# Reading an Antibody Interface Through Its Mutations

Target, a pyridoxamine 5'-phosphate oxidase family protein from Reichenbachiella sp. (possibly one domain of it): MLGKLANDQIDNLLHGEKVGRLACQQDGMTYIVPVSYAYKGGQVYIHTSEGQKIEMMRMNPNVAFEVDRIMDMNNWQSAVLTGTYKELEGKEIEEAMLILTSRFMPFRTSETVPSKYGMEKIHFDQKPKTRSVVFKIEVLEKTGRYEKG

Starting antibody Fv, heavy and light variable domains: VH: QVQLQESGPGLVKPSETLSLTCTVSGGSIKSSGYLWGWIRQPPGKGLEWIGSIQYVGNTLYNPSLKSRVTISVDTSKNQFSLKMNSMTAADTAVYYCARLVIELIPDFFGSFLLYIDYWGQGTLVTVSS VL: QSALTQPPSVSGAPGQRVAISCTGSSANIGAGNAVHWYQQLPRTAPKLLIYGNDDRPSGVPDRFSGSQSGTSASLVITGLQPEDEADYFCQSFDDSLKALVFGTGTKVTVL

Backbone model:
């Protein structure tokens, strides 16, 4: 069965996953990369290094964000969000880092949903040397599709 | 300069509940870059982490103690607390409150630093009848 | 059984070099989790000495250094001083236990 996800199913998918694909565009050049994210209050929060995607989004804040869960060829869910890049400052960074920390730390509340796309830890001696940016995607539209066999 | 001070009873009877409070001064407990934790040290022995809390209420506990430990925070008083049920003689130790630094590594999923940058002076808790 | 093992004691004369090992496993140091070190002077609380394998906080002398390789870490004290006589503990995070874990502790004696 092929269909469209309802809004609450899209939200469940976004809450259940930890990695999405961020798409940005500037002057006809398209860039897409996987990113770690947290979803809260209908918004997407990301902590990332300075670099090409940040420079592009500062120039053109219109972005797309995709999340999926693929069990097999006949069983999958996918959501695409469109929205705008907003770089966070001051207290907004503090609030975003609490959300991200809650998502990626093994706090007392049990998280029993495993990620399908294994998470790669760095060995600490490979720590990035560039400055970091905390931003959110102010979500404008959400669409989702699925197949269930 | 941040300072941490433990307070609570030094003597607890077996099977009763330990209740300790840590008062934070020289800085705010409300920060995303820190957890607030408890570590204990039996006399002449090593260190054991009990658990930690973010100021918004999220907790992380040592699994070996989790069933009898509750850590809480009172942001209005700039304090956090430890309750430990069912105390035995094996729980006799110096109890430290601590500030832990948490640093998420950007772009690397689930990678972080977690270490203690400030310790309280410690308070001896003896479990005896 | 401790997740991180240290020698119970090491000793050296003033001016000498001592090294303290911290042996872990694939669930902690071997998983790429950083090692931190604490100094505990007699009858005092522990104090942060090294974090992130090899970084020194402000005020820690450069004769203290840390390193990590494989499933183990090492704290090295060069130019050993009488005030370095203390207990030293390593600490990491264990992914399997989902817990902070401390080493068994090493007493450094200055002869």
């Amino acid at each position: 069965m092929l269909g469209k996800l309802a809004n609450d199913q899209i939200d469940n998918l976004l809450h259940g996953e930890k990695v999405g694909r961020l798409a940005c565009q500037q002057d006809g050049m398209t860039y897409i990369v996987p990113v770690s994210y947290a979803y809260k209050g209908g918004q997407v929060y990301i902590h990332t290094s300075e670099g090409q995607k940040i420079e592009m989004m500062r120039m053109n804040p219109n972005v797309a964000f995709e999340v999926d869960r693929i069990m097999d060829m006949n069983n999958w869910q996918s959501a695409v969000l469109t929205g705008t890049y907003k770089e966070l400052e001051g207290k907004e960074i503090e609030e975003a880092m609490l959300i991200l920390t809650s998502r990626f730390m093994p706090f007392r509340t049990s998280e029993t949903v495993p990620s399908k796309y294994g998470m790669e830890k760095i060995h600490f001696d490979q720590k990035p040397k560039t400055r970091s940016v905390v931003f959110k995607i102010e979500v404008l539209e959400k669409t989702g599709r699925y197949e269930k066999g | 300069q941040v300072q941490l001070q433990e307070s609570g009873p030094g003597l607890v009877k077996p099977s009763e509940t330990l209740s300790l409070t840590c008062t934070v001064s020289g800085g705010s407990i409300k920060s995303s870059g820190y957890l607030w934790g408890w570590i204990r040290q039996p006399p002449g022995k090593g260190l054991e982490w009990i658990g930690s809390i973010q100021y918004v209420g999220n907790t992380l506990y040592n699994p070996s103690l989790k069933s009898r430990v509750t850590i809480s925070v009172d942001t209005s008083k700039n304090q956090f607390s430890l309750k430990m049920n069912s105390m035995t003689a094996a729980d006799t130790a110096v109890y430290y409150c601590a500030r832990l630094v948490i640093e998420l590594i950007p772009d690397f999923f689930g990678s972080f630093l977690l270490y203690i940058d400030y310790w309280g002076q410690g308070t001896l808790v003896t479990v005896s009848s | 059984q401790s997740a991180l093992t240290q020698p119970p004691s090491v000793s050296g004369a003033p001016g000498q070099r001592v090294a303290i090992s911290c042996t872990g496993s694939s669930a902690n140091i071997g998983a790429g989790n950083a090692v931190h070190w604490y100094q505990q002077l007699p009858r005092t609380a522990p104090k942060l000495l090294i974090y992130g394998n090899d970084d020194r906080p402000s005020g820690v002398p450069d004769r203290f250094s840390g390193s990590q390789s494989g499933t183990s870490a090492s704290l090295v004290i060069t130019g050993l001083q009488p005030e370095d006589e203390a207990d030293y503990f390593c600490q990491s995070f264990d992914d399997s236990l989902k817990a902070l874990v401390f080493g068994t502790g090493t007493k450094v004696t200055v002869l």

Everything said here about structure and binding comes from computation on modelled interfaces; nothing has been measured. Antibody residues are numbered sequentially along each chain, not by an antibody numbering scheme.

## The site

The antibody faces a mixed surface. One part is helical, with E94, M97, L98, L100, T101, S102 and F104 of the target. A loop follows, running from M105 to T109, and a second loop spans K121 to P128. Between them lie strand residues, among them V19, S36, H47, T48 and S49. The surface is thus largely greasy, with an acidic spot at E94 and basic ones at R108, K121 and K127.

In the starting model, heavy CDR-H3 reaches the strands: P106 packs against H47, T48 and S132, D107 hydrogen-bonds to T48 and S49, and F109 covers V19 and S36. Heavy Y55 and V56 lie on L98, while the backbone of heavy S32 hydrogen-bonds to E94. On the light chain, D95 forms a salt bridge with K121. Each mutant below is compared with the incumbent, the best design up to that point.

## Heavy Y61->D + heavy F112->L

This double mutant is predicted to be tolerated, ranking level with the starting design, which remains the incumbent. In CDR-H2, Y61 only grazes target R108, and D61 has no lasting contact. In CDR-H3, F112 packs on M105, and L112 covers both M105 and P106. Leucine probably serves here because the contact is simply greasy. The whole pose also shifts, bringing heavy W49 and light F93 onto F107, so neither mutation can be judged alone.

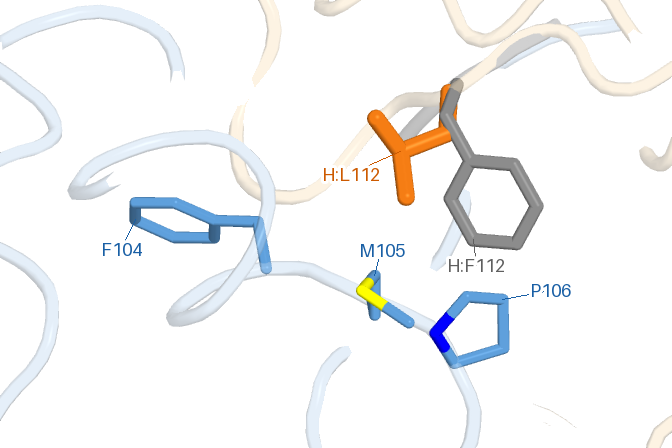
Heavy F112->L near target F104, M105 and P106, with the old side chain gray, the new one orange and target residues blue; the old binder is laid onto the new pose. Only one of the repeated predictions is pictured each time, with dashes for its possible hydrogen bonds; the discussion ignores those that don't recur across predictions.

## Heavy S111->T

Alone in CDR-H3, this mutation is also predicted to be tolerated, and the incumbent stays. The S111 side chain hydrogen-bonds to the backbone of target I122. T111 loses that bond and makes only glancing contact with K121, I122 and F124. Threonine keeps the hydroxyl and adds a methyl group, a modest change that may account for the modest effect.

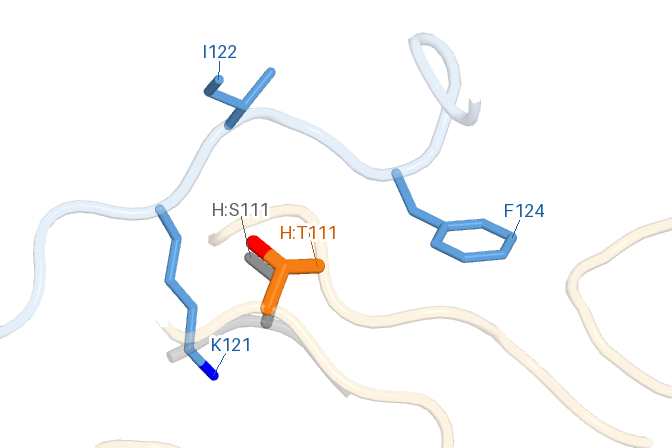
Heavy S111->T beside target K121, I122 and F124.

## Light K98->L

This CDR-L3 mutation is predicted to be advantageous, and the mutant becomes the incumbent. K98 has no lasting contact with the target, whereas L98 packs on P106. Trading a charged side chain for a greasy one plausibly suits a proline surface. Elsewhere, light D55 gains a salt bridge with K127 and heavy Q54 packs on the target's own L98, while heavy S32 no longer packs on E94.

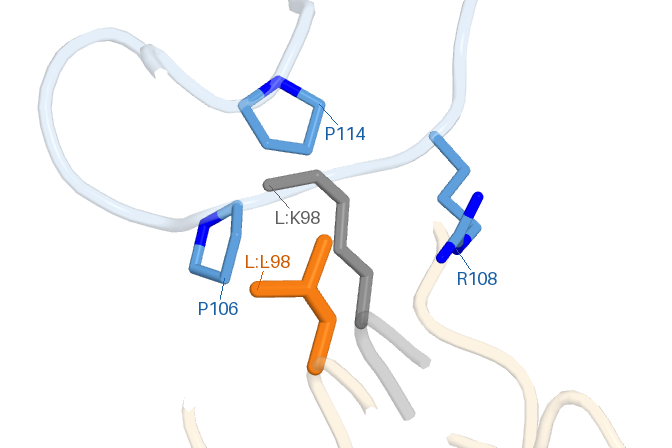
Light K98->L with target P106, R108 and P114.

## Heavy L35->E + heavy I102->Y + heavy L104->G + heavy L113->F

The quadruple mutant is predicted to be severely damaging, and the incumbent is kept. In the incumbent, L35 of CDR-H1 packs on F107. In CDR-H3, I102 rests on T101 and M105, L104 covers L100 and T101, and L113 has no steady contact. The mutant has no reliably modelled pose, so its new contacts cannot be read. Placing a negative charge beside F107 is a likely problem, but the four effects cannot be separated.

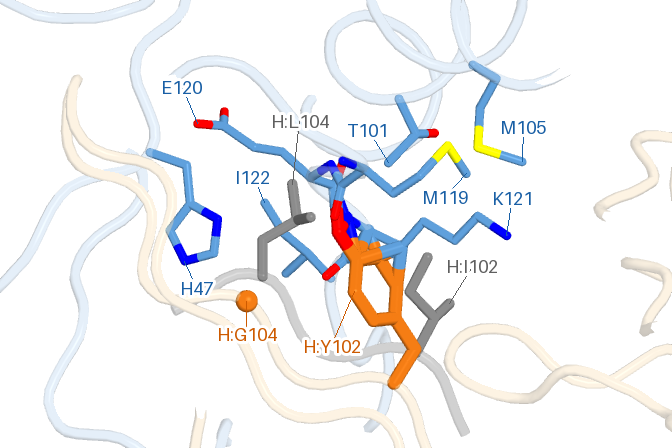
Heavy I102->Y and L104->G, with target H47, T101, M105, M119, E120, K121 and I122.

## Heavy I102->M + heavy P106->R + heavy F112->Y + light N33->Q

This combination, too, is predicted to be severely damaging, and the incumbent does not change. Before mutation, I102 packs on T101 and M105, P106 on H47, T48 and S132, and F112 on M105 and P106; light N33, in CDR-L1, hydrogen-bonds to K121. Again the model offers no trustworthy placement for the mutant. Arginine is far bulkier than proline and carries a charge, which may not suit the spot P106 fills, though nothing here isolates it.

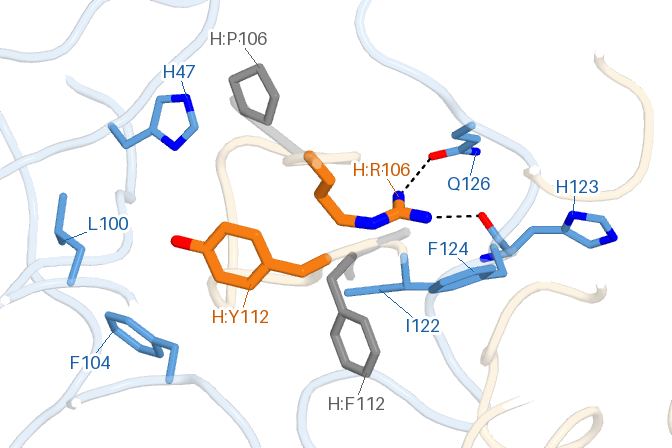
Heavy P106->R and F112->Y, with target H47, L100, F104, I122, H123, F124 and Q126.

## Heavy F108->M + heavy S111->T

Together these CDR-H3 mutations are predicted to be advantageous, and the double mutant becomes the incumbent. F108 has no lasting contact beforehand; M108 packs on I122 and F124, and its backbone pairs with that of I122. S111 barely reaches K121 and I122, whereas T111 hydrogen-bonds through its side chain to the I122 backbone and packs on F124. Heavy E103 also gains a salt bridge with K127, while light D55 loses its own.

Since S111->T alone was neutral in an earlier background, M108 or the pairing probably matters, but F108->M is never tested by itself.

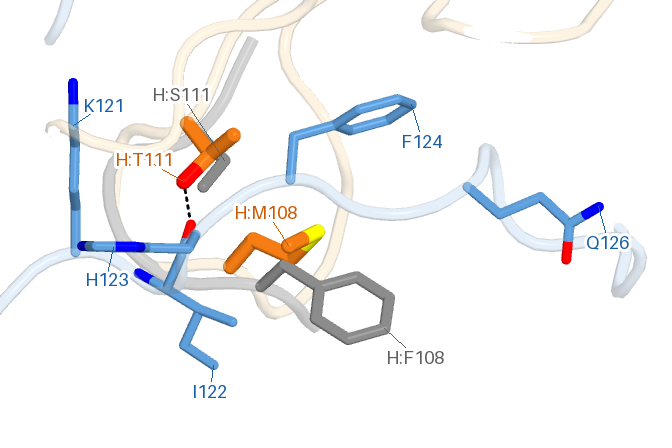
Heavy F108->M and S111->T around target K121, I122, H123, F124 and Q126.

## Heavy N58->Y + heavy F109->T + heavy F112->L + light N53->V

This mutant is predicted to be severely damaging, and the incumbent holds. F109 packs on V19, P34, V35, S36 and I122, and its backbone hydrogen-bonds to S36; T109 keeps only V19 and adds M119. In CDR-H2, N58 gives up hydrogen bonds to S102 and T109 when it becomes tyrosine. Light V53, in CDR-L2, still packs on F124 but loses the bond to the D125 backbone. L112 retains its greasy contacts.

The small, partly polar threonine likely cannot cover what the phenylalanine ring does, yet the blame remains shared.

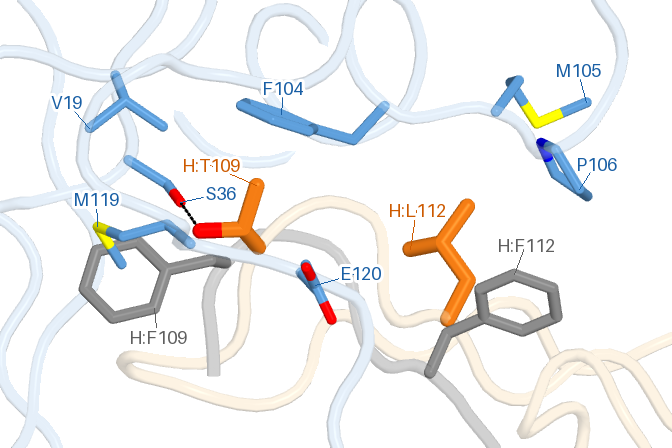
Heavy F109->T and F112->L near target V19, S36, F104, M105, P106, M119 and E120.

## Heavy P106->L

This single mutation is predicted to be severely damaging, so the incumbent stands. P106 packs on H47, T48 and S132; L106 merely skims H47 and T48. Neighbouring D107 stops packing on T48, T111 leaves F124, and light N53 loses its bond to the D125 backbone. Leucine is greasy too, so the difference probably lies in size and shape rather than polarity.

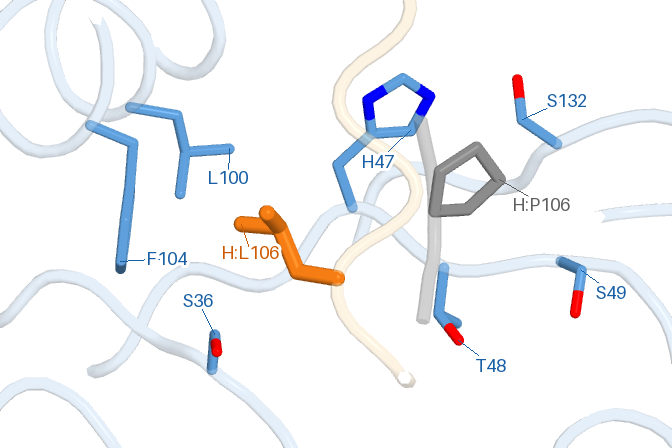
Heavy P106->L with target S36, H47, T48, S49, L100, F104 and S132.

## Heavy Y55->N

Another single mutation, this one in CDR-H2, is predicted to be severely damaging; the incumbent is retained. Y55 lays its aromatic ring on target L98, and N55 hardly meets it. Asparagine is smaller and more polar, a poor substitute on a leucine. Contacts nearby suffer as well: S32 loses its side-chain bond to E94 and its packing on M97, and N58 loses its bond to T109. A new bond from Q54 to S102 does not make up for this in the prediction.

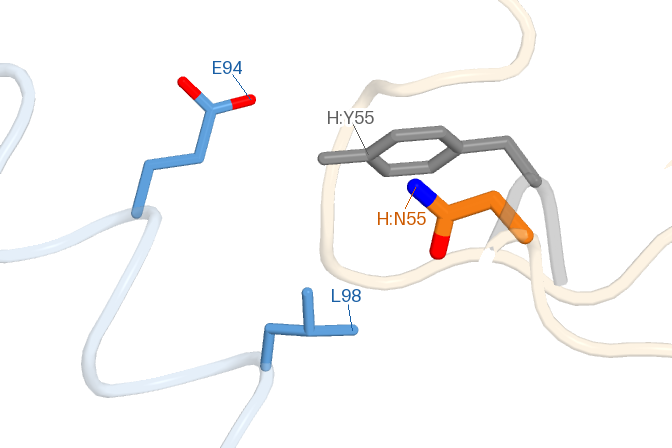
Heavy Y55->N facing target E94 and L98.

## Heavy S32->K + heavy N58->T + heavy E103->S + light N33->G

The four mutations together are predicted to be severely damaging, and the incumbent is unchanged. S32 hydrogen-bonds to E94 through both backbone and side chain, and packs on M97 and L98. N58 bonds to S102 and T109, E103 pairs with K127, and light N33 bonds to K121. No dependable pose emerges for the mutant. Serine at 103 cannot supply the charge that pairs with K127, one likely cost among several that cannot be told apart.

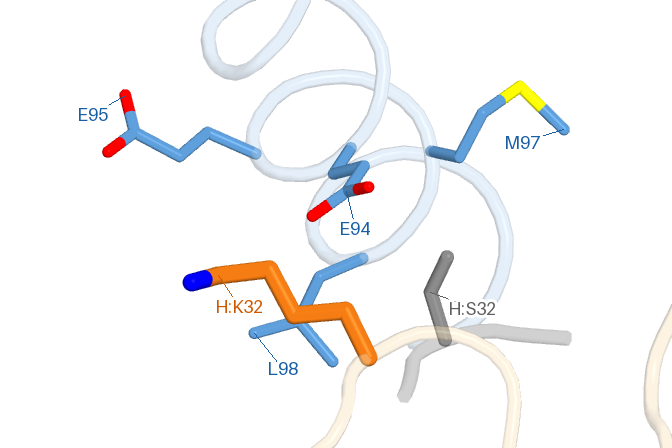
Heavy S32->K beside target E94, E95, M97 and L98.

## Light F93->L

On its own, this CDR-L3 mutation is predicted to be damaging, though less drastically than several others, and the incumbent stays. F93 packs on P106, while L93 moves to F107. Heavy L35, Q54 and N58 all leave F107, and Q54, N58 and L60 settle on M105 instead. Losing the broad aromatic ring may unsettle the packing around this loop.

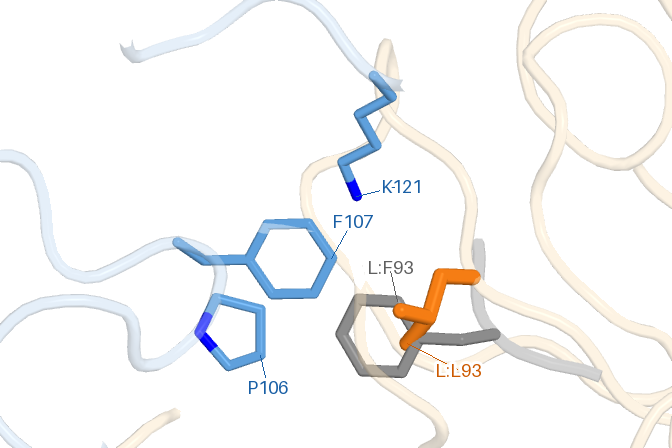
Light F93->L with target P106, F107 and K121.

## Heavy S31->I + heavy L100->H + light A31->G + light Y51->N

This quadruple mutant is predicted to be advantageous and becomes the incumbent. Light Y51, a framework residue, has no steady contact, but N51 hydrogen-bonds to K127. Light D55 regains its salt bridge with the same lysine. Heavy I31 merely brushes E94, as S31 did, and neither L100 nor H100 holds a lasting contact. Light G31 loses the backbone hydrogen bond that A31 makes to H123.

A polar side chain near K127 offers a plausible reason for the gain, but the mutations are not separated.

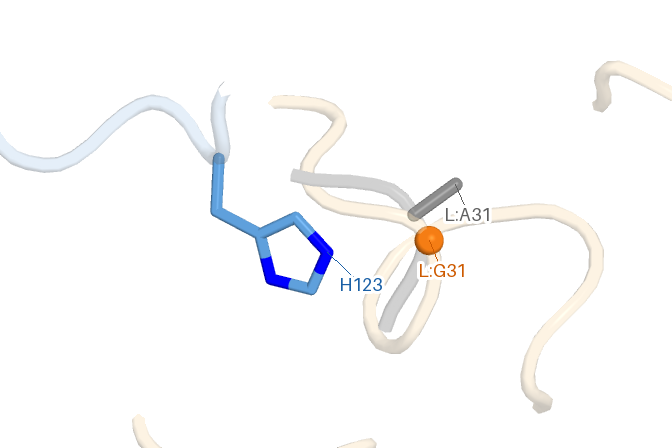
Light A31->G beside target H123.

## Heavy K30->D + heavy S32->T + heavy L60->Q + light D95->N

This mutant is predicted to be severely damaging, leaving the incumbent in place. T32 still packs on E94 and L98, but both of S32's hydrogen bonds to E94 are gone. K30's slight contact with E94 disappears in D30, L60's packing on P106 and F107 dwindles in Q60, and light N95 barely meets K121. Heavy T59 and K66 also lose their contacts with R108. Asparagine lacks the charge needed for the D95 salt bridge, a likely contributor, though not an isolated one.

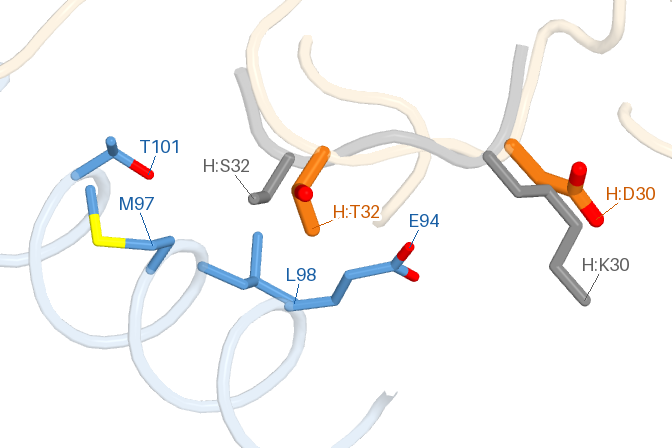
Heavy S32->T and K30->D near target E94, M97, L98 and T101.

## Heavy E103->R + light F93->W

The pair is predicted to be severely damaging, and the incumbent remains. E103 holds a salt bridge with K127, while R103 has no steady contact. Light W93 still packs on P106, as F93 does. Heavy L104 loses M97 and T101, and Q54 exchanges a bond to T101 for one to S102. Arginine shares lysine's positive charge, so repulsion is a reasonable suspicion, but tryptophan's part is unresolved.

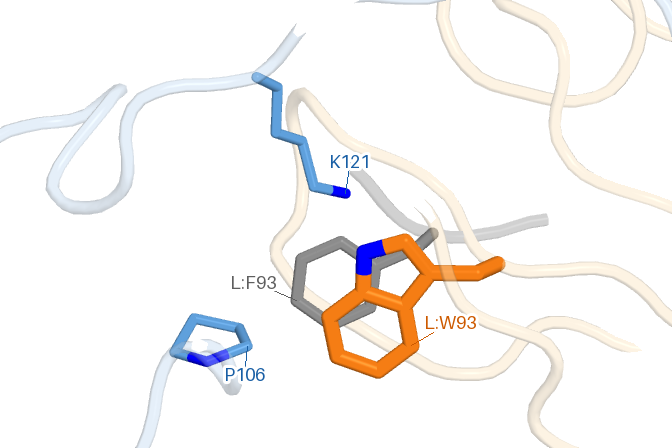
Light F93->W with target P106 and K121.

## The final design

The best design is the incumbent carrying heavy S31->I, L100->H, F108->M and S111->T with light A31->G, Y51->N and K98->L. It is predicted to bind far better than the starting design.

Final design, heavy and light variable domains: VH: QVQLQESGPGLVKPSETLSLTCTVSGGSIKISGYLWGWIRQPPGKGLEWIGSIQYVGNTLYNPSLKSRVTISVDTSKNQFSLKMNSMTAADTAVYYCARHVIELIPDMFGTFLLYIDYWGQGTLVTVSS VL: QSALTQPPSVSGAPGQRVAISCTGSSANIGGGNAVHWYQQLPRTAPKLLINGNDDRPSGVPDRFSGSQSGTSASLVITGLQPEDEADYFCQSFDDSLLALVFGTGTKVTVL

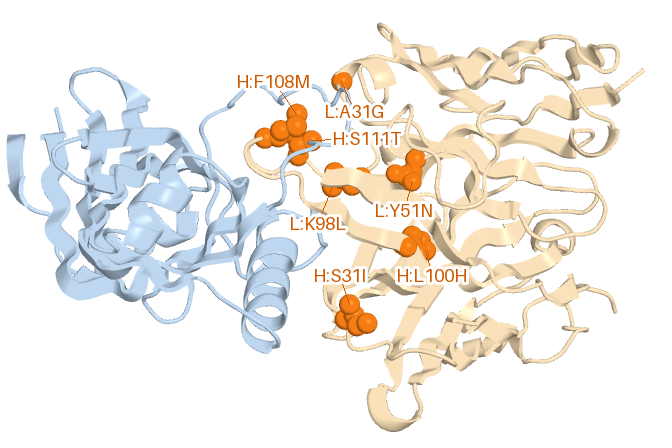
The whole final complex, target pale blue and binder pale orange, with side chains that differ from the start shown as orange spheres.

## What this target wants from a binder

The predictions favor a greasy, well-fitted core ringed by matched charges. The clearest lessons come from single mutations: heavy 106 wants proline against H47 and T48, heavy 55 wants an aromatic ring on L98, light 93 prefers phenylalanine to leucine near P106, and light 98 gains from a greasy side chain on that same proline.

Other positions carry more doubt, having changed only in company. Heavy F109 appears to need its large aromatic side chain over V19, P34 and V35. Methionine at heavy 108 looks favorable alongside threonine at 111. Heavy S32 seems well matched to E94, where both lysine and threonine appear in failed combinations.

For the basic patches, the predictions favor acidic partners: heavy E103 and light D55 for K127, and light D95 for K121, with light N51 adding a polar contact to K127. Best avoided are a positive charge at heavy 103, loss of the charge at light 95, and polar or poorly fitting replacements in the greasy core. Heavy 112 is more forgiving, since leucine keeps its packing on M105 and is tolerated in one combination.